Student: The target is a peptidase from an unclassified Streptomyces: MGEMQMSRYPVAPGCELNVRSGPGTGYAVVDVLPQGATVPVNCQTPGTTVSGPYGTSNIWDNIGNGRFVSDAYVKTGSDGYVAARCG

The starting minibinder is: GELTSLGLTVEEEKEFIRLMIAAAGKDEGDPEFAPLFRRFRELYEALERAPPAEYEPIFREARRVAREHQ

In silico complex, binder last:
């Protein structure tokens, strides 16, 4: 029985962040996170390329069941993957 | 510092716009993101000209535009 820890990361200050049902801007928005929100990054997967405050990225962060946000708006401190790939 | 209507400092809201401009500089010339980059350059220029009492509409627009692209 392994212990699993998921790091939490802040959403960029000064903005709100769409939560989508899948890893891309073509998926329905299912929620909106307020500025200052922190999110768990359960796993990460490639999807629609987005340009945001932390650069241009095709990485999407799973933050819950059916809940994805663009990594371009999440301050992970890395341009790459910081969690396991989804799936 | 001063707090905006969202409870952020003006510096935090300015920083968002600066980060978007910096991202634009890295990807300048990409036609997919050109409308986004142009809009944030316009907002940055507006911020430079505006007195502080007029910042809030600029910050609100920055948030709205960002939402359209994420």
């Amino acid at each position: 029985m392994g212990e699993m820890q998921m790091s939490r990361y802040p959403v960029a200050p000064g903005c709100e962040l769409n939560v989508r049902s899948g890893p891309g801007t073509g998926y329905a928005v299912v929620d909106v996170l307020p500025q200052g929100a922190t999110v768990p990054v359960n796993c990460q997967t490639p999807g629609t390329t987005v340009s945001g405050p932390y650069g241009t990225s095709n990485i999407w962060d799973n933050i819950g069941n059916g809940r994805f946000v663009s990594d371009a708006y999440v301050k992970t401190g890395s341009d790459g993957y910081v969690a396991a790939r989804c799936g | 510092g001063e707090l905006t209507s969202l409870g952020l400092t003006v510096e935090e809201e300015k920083e968002f716009i600066r980060l978007m401009i910096a991202a634009a500089g890295k990807d300048e010339g990409d036609p997919e993101f050109a409308p986004l980059f142009r809009r944030f350059r316009e907002l940055y220029e507006a911020l430079e000209r505006a007195p502080p009492a007029e910042y809030e509409p600029i910050f609100r627009e920055a948030r709205r535009v960002a939402r359209e692209h994420q």

Tutor: Every structure here, and every rise, fall or tie in affinity, is computed rather than measured.

Student: What happens with F16M+D27T? Binder F16 packs against target G14, C15, P53 and Y73, while binder D27 hydrogen-bonds to target T56.

Tutor: Predicted affinity is essentially unchanged, so the starting design remains the template. M16 touches only target C15, and T27 loses the hydrogen bond. New packing by binder M20 on target S51 and binder A23 on target G55 may compensate.

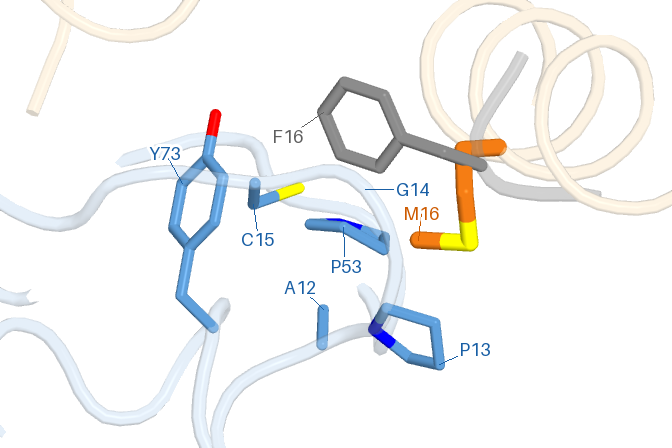
F16M beside target G14, C15, P53 and Y73, with the old side chain gray, the new one orange and target residues blue. In every panel, a dashed line is a polar contact in that particular model; a bond that most other predictions lack is treated as absent in the text.

Student: Binder A66, in the third helix, rests against target Y73. What does A66F do?

Tutor: Predicted affinity decreases sharply. F66 packs on target C15 instead of Y73, suggesting that the ring cannot fit where the methyl group sat.

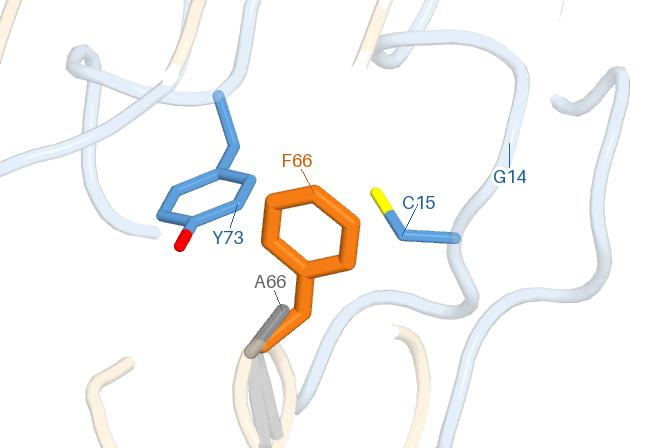
A66F with target G14, C15 and Y73.

Student: And A66L, against that same tyrosine?

Tutor: It also brings a large decrease in predicted affinity. L66 keeps the Y73 contact, but binder R67 loses a hydrogen bond to target N18. The added bulk may nudge the helix out of position.

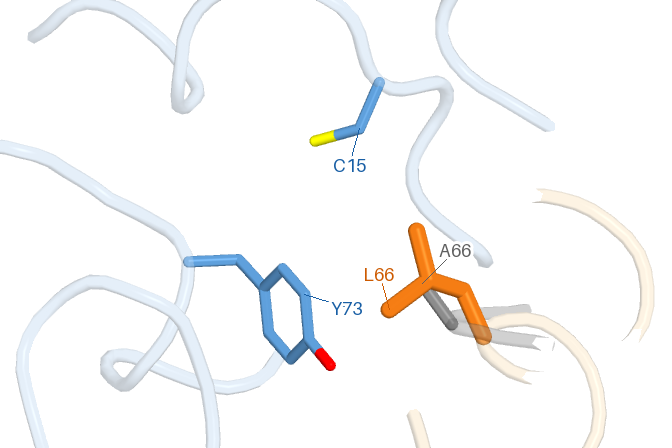
A66L with target C15 and Y73.

Student: What about A66M, putting a flexible chain beside target Y73?

Tutor: Predicted affinity again decreases greatly, although M66 touches both target C15 and Y73. Those contacts don't explain the loss; the space may simply suit a small residue.

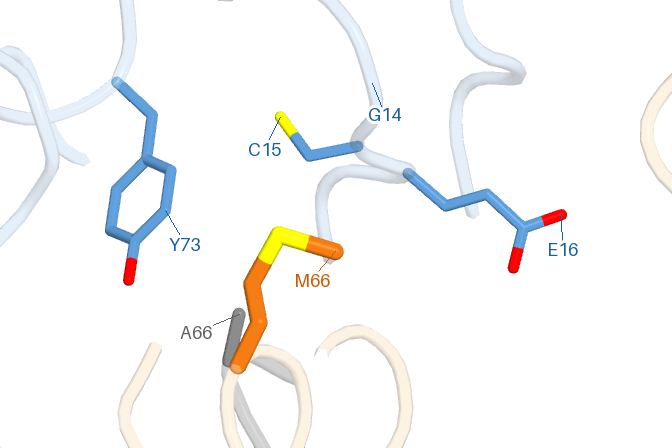
A66M with target G14, C15, E16 and Y73.

Student: Binder Q70, the last residue, hydrogen-bonds to the backbone of target E16 and N18 and packs on L17, N18 and Y73. Its own backbone bonds to target R20. How does Q70Y fare?

Tutor: Predicted affinity decreases steeply, and Y70 cannot be placed with confidence. Glutamine's amide can both donate and accept hydrogen bonds along an exposed backbone, an arrangement a bulky phenol probably cannot reproduce.

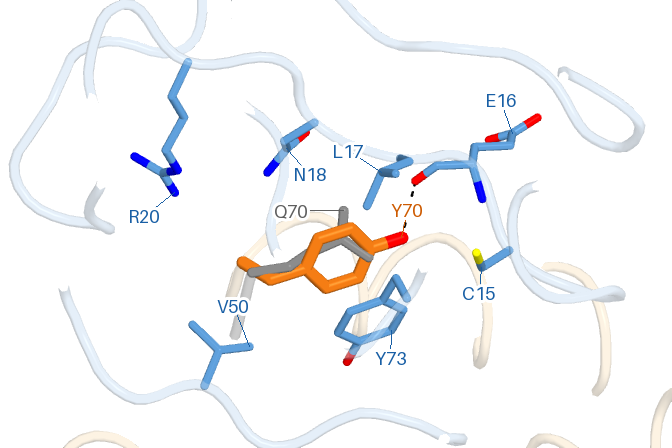
Q70Y with target E16, L17, N18, R20 and Y73.

Student: Binder A23, in the first helix, only grazes target G52 and G55. What comes of A23S?

Tutor: Predicted affinity increases, and this mutant becomes the template. S23 hydrogen-bonds to the backbone of both glycines and packs on target P53. Glycines leave their backbone accessible, so a small hydroxyl can likely reach it without crowding the loop.

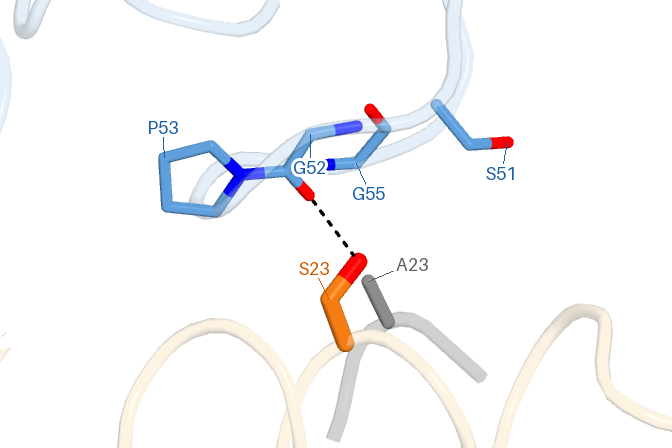
A23S with target S51, G52, P53 and G55.

Student: How about D27N+A66F, changing the binder residues that bond to target T56 and pack on target Y73?

Tutor: There is a large decrease in predicted affinity. N27 loses the hydrogen bond, and F66 only skims target G14, C15 and Y73. A66F was very costly alone, so it could account for this; D27N's share is unknown.

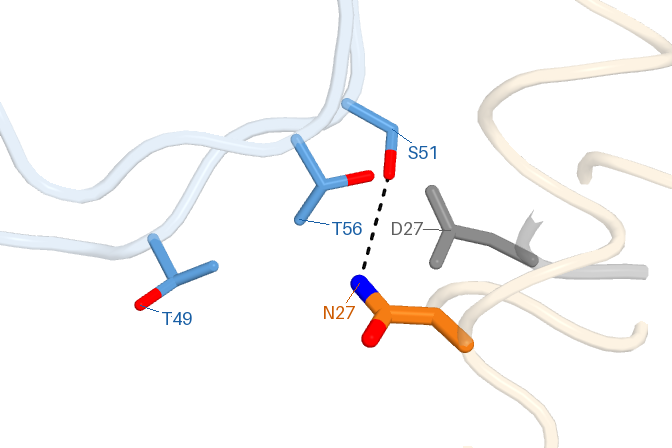
D27N with target T49, S51 and T56.

Student: Binder T9 hardly reaches target Q35, whereas binder E13 hydrogen-bonds to it and packs on it and target G14. What does T9E+E13F give?

Tutor: Predicted affinity decreases. E9 remains peripheral, F13 merely brushes G14, and binder S23 stops packing on target P53. Losing the polar partner for Q35 is a plausible cause, though neither edit is seen alone.

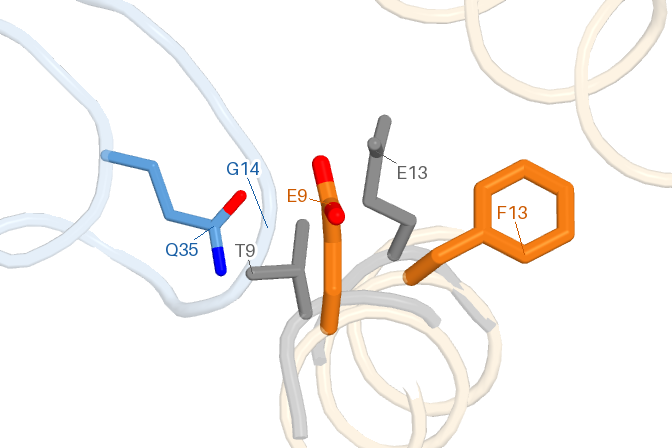
T9E+E13F with target G14 and Q35.

Student: Back to binder F16, lying against target G14, C15, P53 and Y73. What about F16Y?

Tutor: Predicted affinity holds about level, and the template stays. Y16 has the same packing partners, so the ring apparently does the same job, with no net benefit from the hydroxyl.

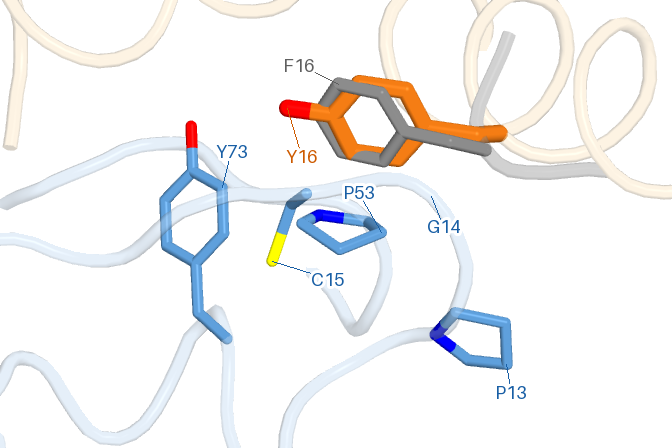
F16Y with target P13, G14, C15, P53 and Y73.

Student: Binder R67 forms a salt bridge with target E16, packs on E16, N18 and V32, and bonds to N18 through both side chain and backbone. What does R67K do?

Tutor: It leaves predicted affinity much the same and is not kept. K67 gives up the side-chain bond to N18 but retains the salt bridge, the backbone bond and packing on N18 and V32. A long, positively charged side chain seems sufficient.

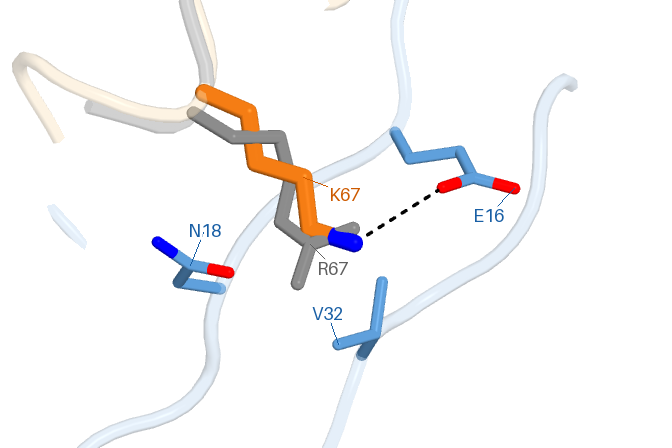
R67K with target E16, N18 and V32.

Student: What if A66E replaces the binder's methyl group against target Y73 with an acid?

Tutor: Predicted affinity decreases heavily, even though E66 hydrogen-bonds to Y73. Aromatic, branched, flexible and charged replacements all fare similarly here, which points to size as the shared problem.

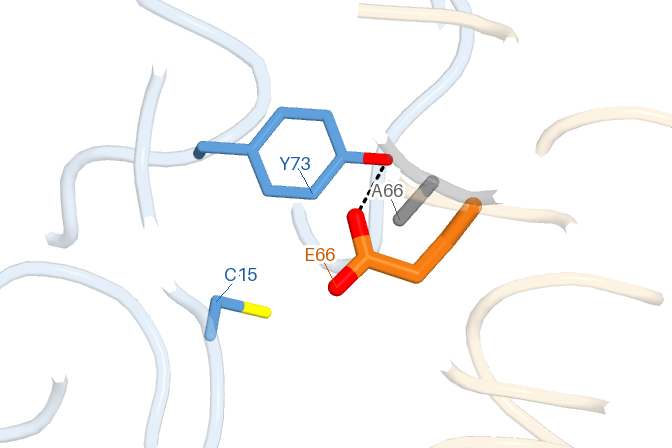
A66E with target C15 and Y73.

Student: In the template, binder L19 packs on target P13, P53 and Y54, and binder G25 makes no lasting target contact. What happens with L19R+G25A?

Tutor: Predicted affinity increases, so both edits join A23S in the template. R19 touches only P53, and A25 stays off the target. Binder L6 and L8 gain packing on target Q35, and L6 on G14, while binder E12 and E15 leave target P13 and S23 leaves P53. These shifts don't clearly explain the gain. Alanine may steady the first helix better than glycine, but neither edit can be credited separately.

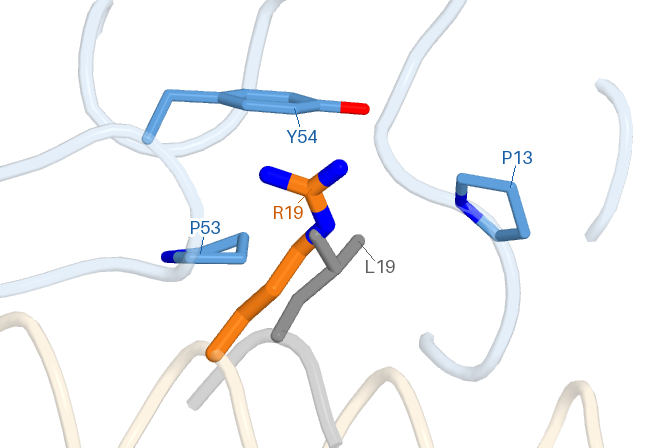
L19R with target P13, P53 and Y54.

Student: Binder L6, in a loop, now lies against target G14 and Q35. And L6V?

Tutor: Predicted affinity hardly moves, so L6 stays. The shorter V6 keeps Q35 and loses G14, suggesting that this G14 contact contributes little.

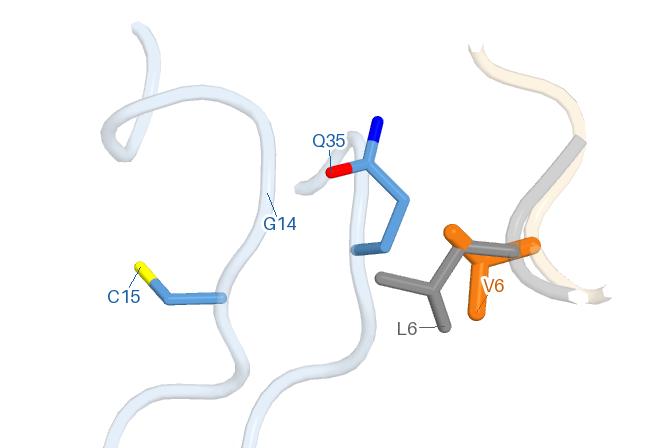
L6V with target G14, C15 and Q35.

Student: What about F16N+F33H? Binder F16 covers target G14, C15, P53 and Y73, and binder F33, in the second helix, covers target T49, S51 and T56.

Tutor: The decrease in predicted affinity is large. N16 scarcely contacts target P13 and G14, H33 scarcely contacts S51, and binder R63 loses target C15. Smaller, more polar residues probably leave both patches poorly covered, though the blame cannot be divided.

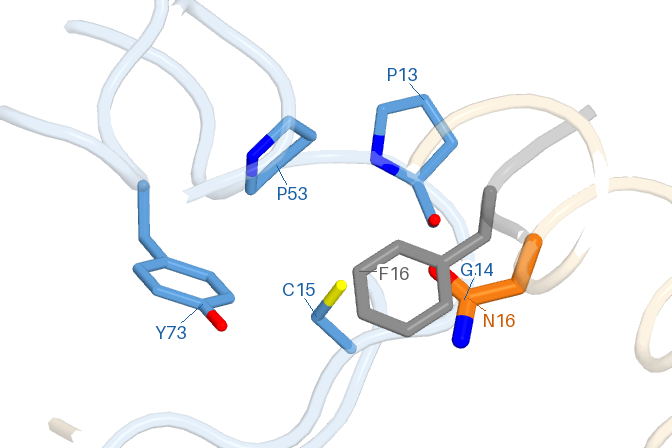
F16N with target P13, G14, C15, P53 and Y73.

Student: Binder S23 bonds to the backbone of target G52 and G55, and binder A24 just brushes target S51. How does S23L+A24S turn out?

Tutor: Predicted affinity decreases substantially. L23 packs on both glycines but has no hydroxyl to bond with them, and S24 makes no stable contact. That fits the earlier gain from serine at 23, although A24S may contribute too.

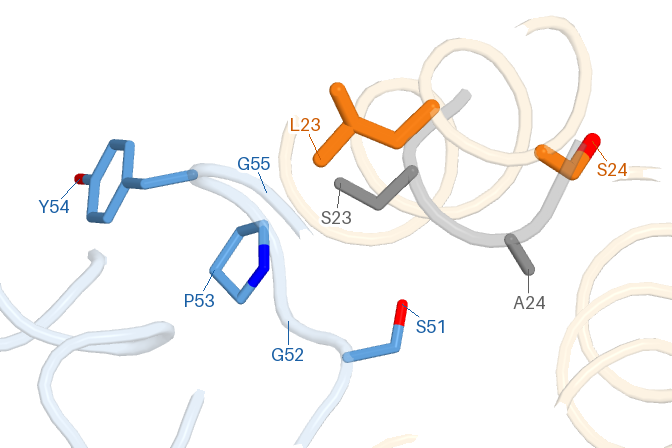
S23L+A24S with target S51, G52, P53, Y54 and G55.

Student: Binder E32 is at the fringe of target T49, while binder R67 pairs with target E16, bonds to N18 and packs on V32. What does E32F+R67M do?

Tutor: Predicted affinity decreases. F32 finds no steady partner. M67 packs on target C15, E16 and V32 and keeps its backbone bond to N18, but loses the salt bridge and side-chain hydrogen bond. Since lysine is tolerated, the missing charge is a likely cause, though E32F could also matter.

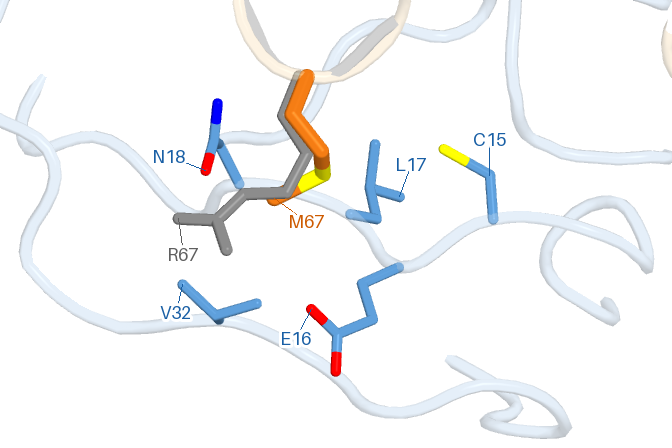
R67M with target C15, E16, L17, N18 and V32.

Student: Which design comes out best overall?

Tutor: The template carrying L19R+A23S+G25A, with a confidently modelled interface and a large increase in predicted affinity over the start: GELTSLGLTVEEEKEFIRRMIASAAKDEGDPEFAPLFRRFRELYEALERAPPAEYEPIFREARRVAREHQ

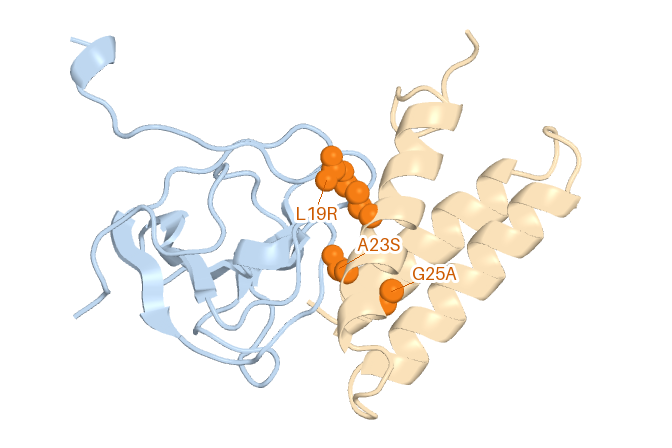
The final complex, with the target pale blue, the binder pale orange and side chains that differ from the start as orange spheres.

Student: So what does this target want from a binder?

Tutor: The predictions favor small residues at two positions: serine at binder 23, bonding to the backbone of target G52 and G55, and alanine at binder 66, against target Y73. They also favor glutamine at binder 70, along the backbone of target E16 and N18, and arginine or lysine at binder 67, opposite target E16.

For packing, phenylalanine or tyrosine suits binder 16, over target G14, C15, P53 and Y73, and methionine is tolerated alongside D27T. Binder R19 and A25 are favored as a pair, while position 6 accepts leucine or valine. Evidence from combined edits supports keeping binder F33 against target T49, S51 and T56, and binder E13 near target Q35.

The predictions argue against enlarging A66 or putting tyrosine at 70. Less certainly, they disfavor leucine at 23, removing the charge at 67, and making 16 and 33 polar together.